# A nanobody against an archaeal zinc-finger protein

The target's only tryptophan sits in a short loop, beside helices that mix charged and hydrophobic side chains. Together they form the site studied here, on a zinc-finger domain-containing protein from Archaea.

Target sequence: MSQREELEKLAKACEECSGKDTASLDEHLEKCPVCREYKMKAEKINQMMEAVHMLASKPDEERRKILSARMEQFASMPEDKRITAISDMLDSIAELSEEDRIKIAKTRTDIITSLPEQKKEVLMGTLKKVIAGWTHDRKMMEKQAVMAATQDYFILKRMIVRMMFKNMLE

Starting nanobody: EVQLVESGGGLVQTGGSLRLSCTASGSFVPFFSMGWYRQVPGTQYELVAGISLRGKTRYEDSVKGRFTISRDNAKNTLYLQMNSLKPEDTGMYYCAGRAFGYTKDSWGQGTQVTVSS

All structures and binding effects here come from computational prediction, not laboratory testing. Each mutant is compared with the parent sequence, the best design so far. Nanobody numbering is sequential along the chain.

## The CDR loops over the central helices

Is G101->F predicted to compromise binding relative to the parent sequence? Yes, it compromises it. The backbone of G101, in CDR3, hydrogen-bonds to target D88, whereas the mutant cannot be placed with confidence. A ring may crowd this close approach.

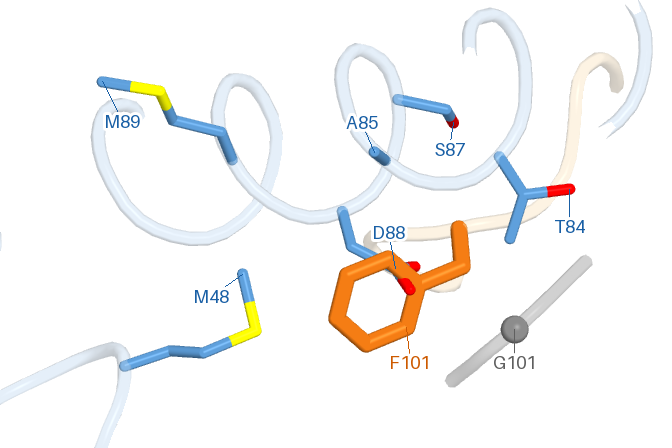
G101->F overlaid on the parent's pose near target S87 and D88, with the old side chain gray, the new one orange and target residues blue. Only one of the repeated predictions is pictured each time, with dashes for its possible hydrogen bonds; the description keeps to bonds found in a majority of the models.

Would I regret ordering G101->K? Probably; predicted binding gets worse. Lysine could in principle pair with target D88, yet no reliable pose emerges. Both replacements suggest that this turn needs glycine's small size or backbone freedom.

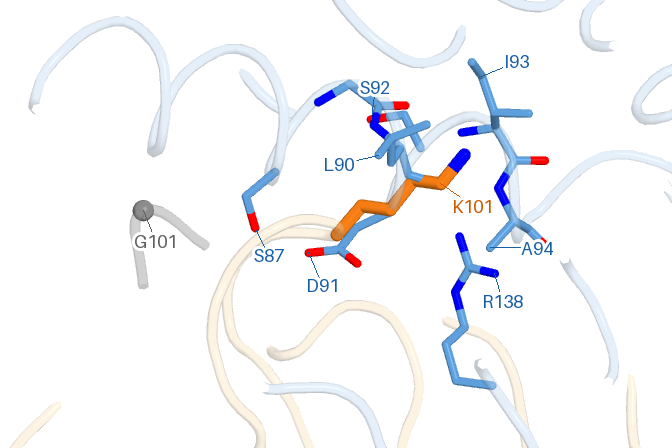
G101->K overlaid on the parent's pose near target S87, D91 and S92.

What happens to binding if F32->D is introduced? Predicted binding decreases sharply. F32, in CDR1, rests against target I45, D91 and S92, while the mutant's placement is uncertain. Aspartate removes a broad packing surface and probably repels D91.

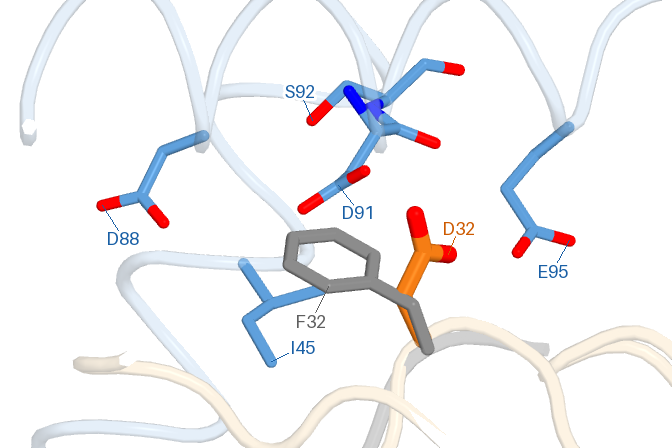
F32->D overlaid on the parent's pose near target I45, D91 and S92.

What does R54->K do to binding? It is predicted to impair it. R54, in CDR2, hydrogen-bonds to target H53, and the lysine mutant has no dependable pose. Since the charge is preserved, arginine's reach or hydrogen-bonding geometry may be what matters.

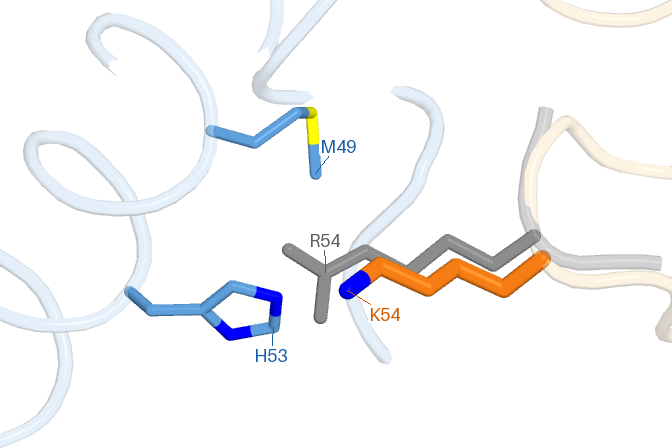
R54->K with target M49 and H53.

Does binding rise after F100->W? No, it is predicted to fall steeply. F100, in CDR3, lies against target K41, K44, I45 and D88. The mutant does not dock convincingly, perhaps because the larger ring fits poorly between these helices.

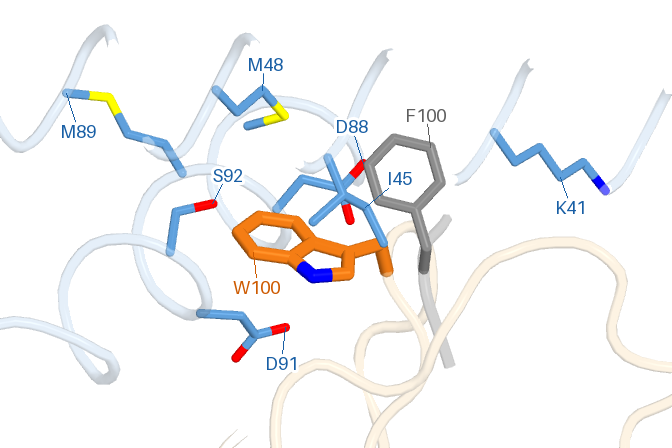
F100->W overlaid on the parent's pose near target K41, I45 and D88.

Could you say whether F32->S with R98->M is favourable for binding? No, the pair is predicted to be highly unfavourable. It removes the F32 ring from target I45, D91 and S92. It also removes CDR3's R98, which forms a salt bridge with target D91 and hydrogen bonds to S87 and the G133 backbone. The resulting pose is uncertain, and either loss could be responsible.

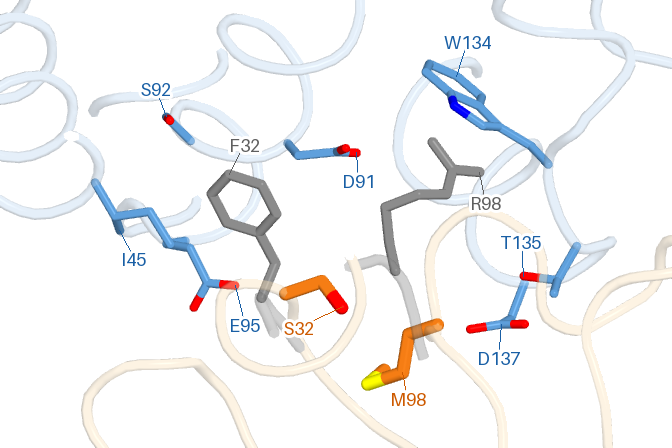
F32->S and R98->M overlaid on the parent's pose near target I45, D91 and S92.

Do S52->D and F100->Y together compromise binding? Yes, severely, according to the prediction. S52, in CDR2, only grazes target E95, but aspartate would bring like charges together. Tyrosine adds a hydroxyl to the ring beside target I45. With no trustworthy pose, the two effects cannot be separated.

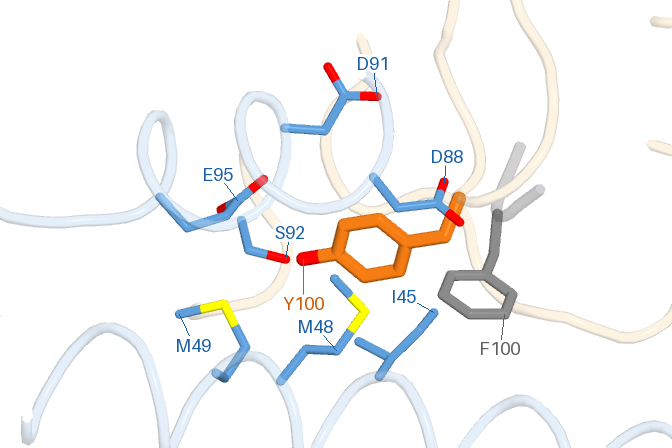
F100->Y overlaid on the parent's pose near target I45, M48 and D88.

## The flanks formed by CDR1 and CDR2

Is F28->L a change I'd regret ordering? No, it improves predicted binding. In CDR1, F28 touches target L10, V34 and Y38; leucine keeps the latter two and meets A13 in place of L10. A smaller hydrophobic side chain may settle more comfortably here. L28 joins the parent sequence.

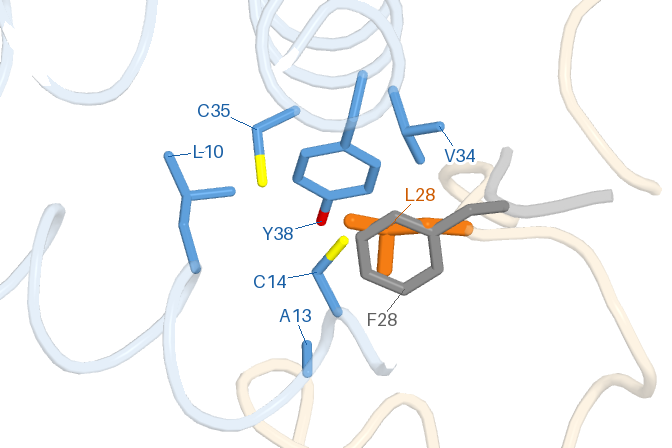
F28->L with target L10, A13, V34 and Y38.

If S52->R and L53->D are introduced, what happens to binding? It is predicted to drop greatly. S52 hardly reaches target E95, but its CDR2 neighbour L53 both presses against E95 and hydrogen-bonds to it through the backbone. The mutant finds no convincing position. Arginine may be too bulky, or aspartate may repel E95.

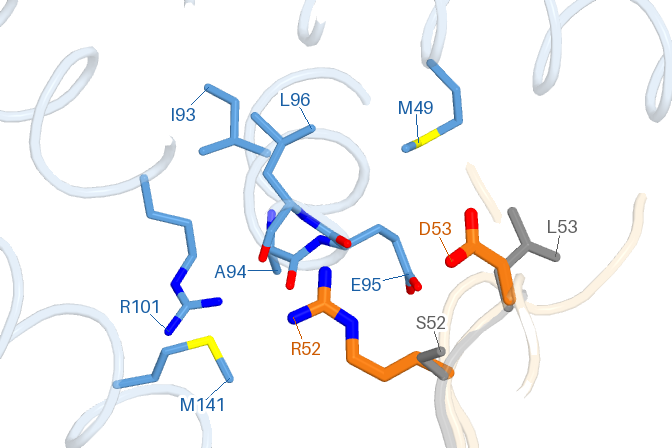
S52->R and L53->D overlaid on the parent's pose near target E95 and L96.

How does R58->D affect binding? It is expected to impair it heavily. R58, in CDR2, forms a salt bridge with target D137, and the mutant lacks a reliable pose. Reversing the charge probably turns attraction into repulsion.

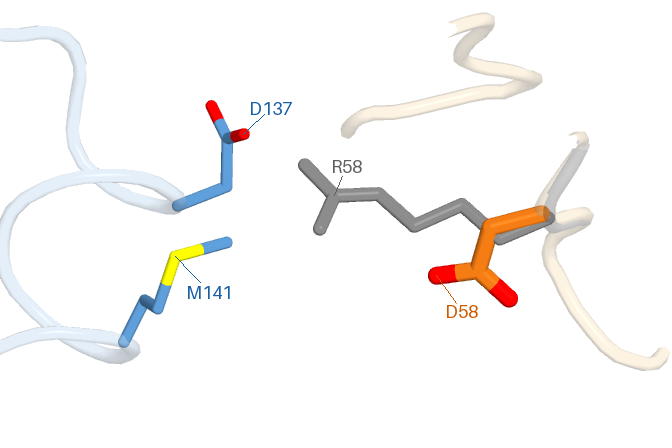
R58->D overlaid on the parent's pose near target D137 and M141.

Does S33->R raise binding? Yes, predicted binding rises. S33, in CDR1, hydrogen-bonds to target E95 through both side chain and backbone. Arginine trades these for a salt bridge with target D91, which seems to outweigh lying against the like-charged target R138. Elsewhere, binder N73 gains a hydrogen bond to target E6, and binder F100 reaches target M48. R33 is carried forward.

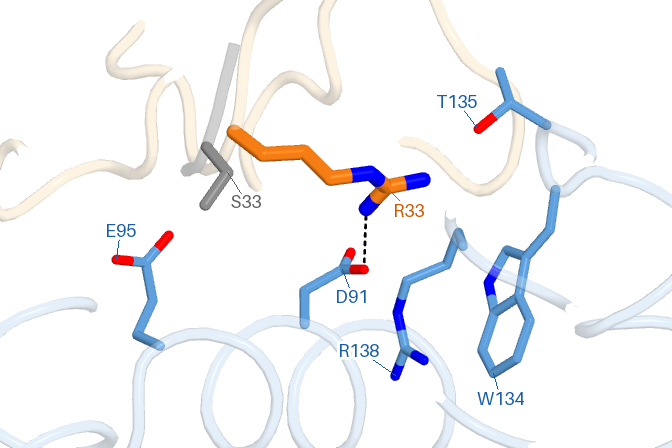
S33->R with target D91, E95, W134 and R138.

## CDR3 and CDR2 along the acidic helix

Would F100->L with T103->I be favourable for binding? The prediction is neutral, neither favourable nor harmful. Leucine keeps the contacts of F100 with target K41 and I45 but loses K44 and M48. At CDR3 position 103, isoleucine touches target I83 just as threonine does. An aromatic ring at 100 seems dispensable in this pairing, but the parent sequence stays.

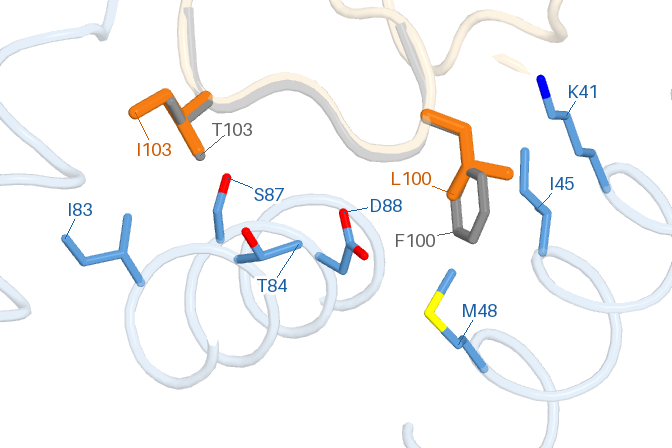
F100->L and T103->I with target K41, I45, M48 and I83.

Does R98->D compromise binding? Yes, the predicted loss is large. In the current parent sequence, R98 hydrogen-bonds to target S87 and leans on D91. The mutant's position is unresolved, plausibly because aspartate is repelled by target D88 and D91.

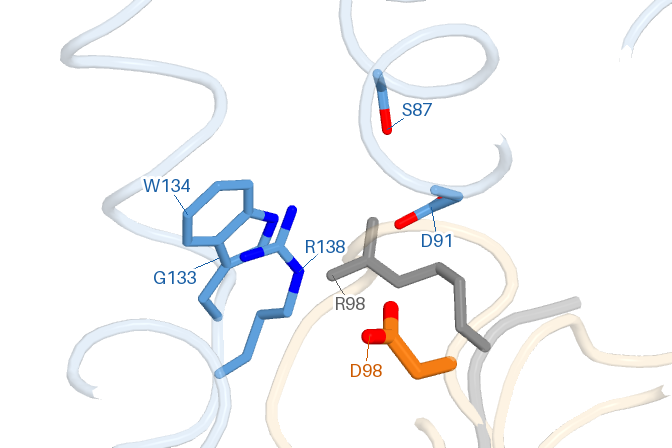
R98->D overlaid on the parent's pose near target S87 and D91.

Would ordering L53->N be cause for regret? Probably; predicted binding gets much worse. Asparagine could still offer the backbone hydrogen bond that L53 makes to target E95, yet no firm pose appears. This suggests that leucine's nonpolar packing matters, and its loss may also have hurt the earlier mutant carrying L53->D.

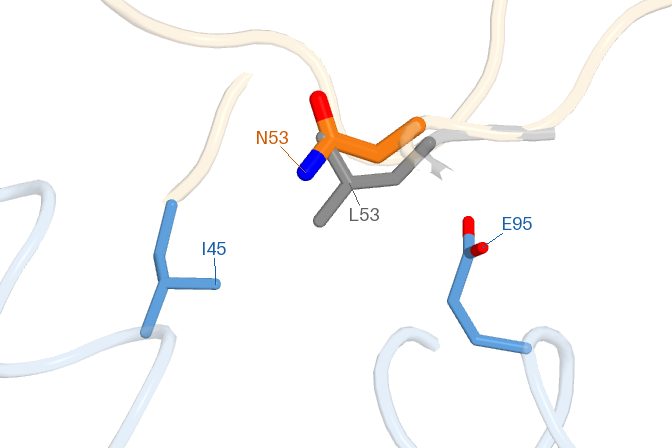
L53->N overlaid on the parent's pose near target I45 and E95.

What becomes of binding with R98->H? Predicted binding stays about level. Histidine hydrogen-bonds to and packs against both target S87 and D91, so hydrogen bonding may serve here without arginine's full charge. Binder D105 gains a backbone hydrogen bond with target G133, and binder L28 shifts from target L10 to A13 and C14. Binder N73 and A74 lose target E6 and L10, respectively. The parent sequence keeps R98.

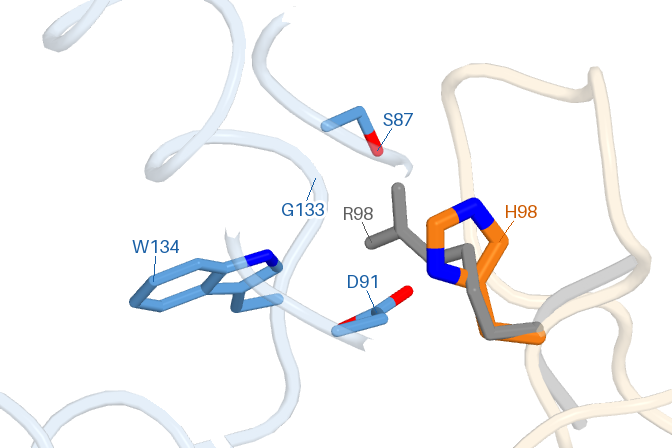
R98->H with target S87, D91 and G133.

## The rim of the interface

What do K56->R and T103->N together do to binding? They are predicted to enhance it. K56, in CDR2, has no lasting contact, whereas arginine hydrogen-bonds to the backbone of target A94, E95 and L96, despite the nearby positive charge of target R101. N103 touches target I83 as before. The new bonds are a plausible cause, though neither change is tested alone. Both enter the parent sequence.

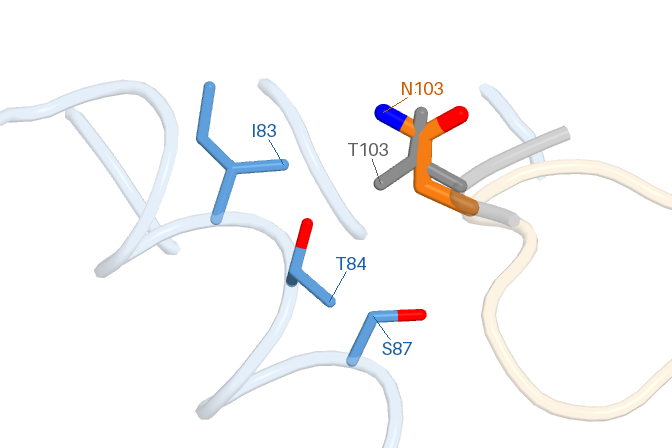
T103->N with target I83, T84 and S87.

Does binding rise after P30->L with N103->P? Yes, it is predicted to rise. In CDR1, leucine keeps proline's contacts with target Y38, K41 and I45 and adds A42. P103 remains against target I83 and may stiffen CDR3. Meanwhile binder F32 loses target I45, and binder F100 loses target K41, so the contacts do not clearly explain the gain. Both changes are kept.

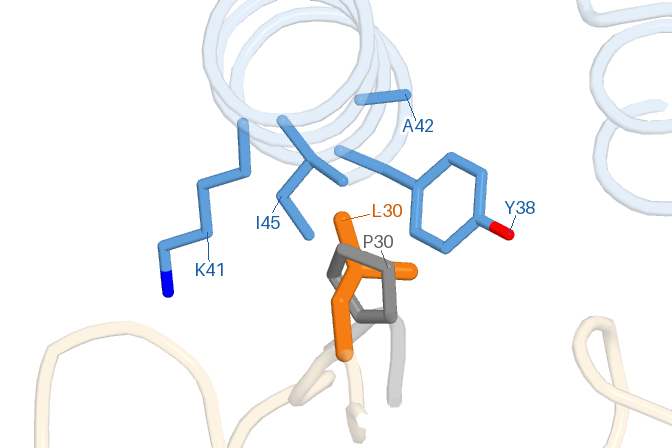
P30->L with target Y38, K41, A42 and I45.

## The whole complex

This last mutant is the best design overall, carrying F28->L, P30->L, S33->R, K56->R and T103->P. Its modelled interface is confident, and its predicted binding is far better than the starting nanobody's.

Final sequence: EVQLVESGGGLVQTGGSLRLSCTASGSLVLFFRMGWYRQVPGTQYELVAGISLRGRTRYEDSVKGRFTISRDNAKNTLYLQMNSLKPEDTGMYYCAGRAFGYPKDSWGQGTQVTVSS

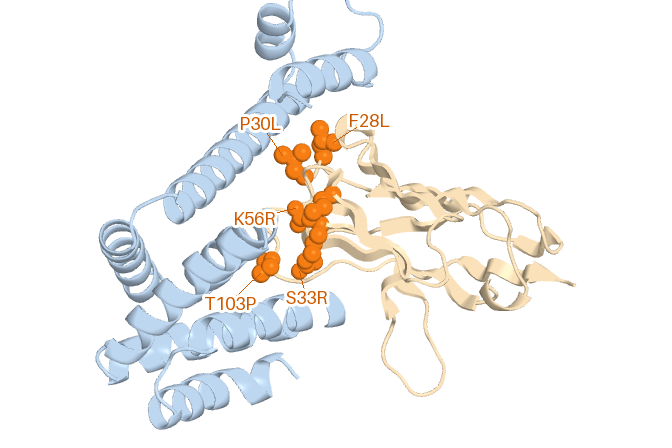
The final complex, with the target pale blue, the binder pale orange and side chains that differ from the start as orange spheres.

## What this target wants

The predictions favour hydrophobic side chains against target L10, Y38, A42 and I45, supplied by binder L28, L30 and F100. Leucine is also tolerated at 100 alongside I103. Binder position 103, beside target I83, accepts varied side chains.

Along target S87, D88, D91 and E95, they favour hydrogen-bond donors and positive charge: arginine at binder 33, arginine or histidine at 98, and arginine at 54 and probably 56. Binder F32, L53 and G101 are best retained for packing and close backbone contact. R58 is also worth keeping near target D137, where framework Y37 and L47 add contacts.

The changes to avoid are acidic side chains facing target D91 or D137, and probably E95, along with polar replacements for binder F32 or L53, a larger ring at 100 and bulk at 101.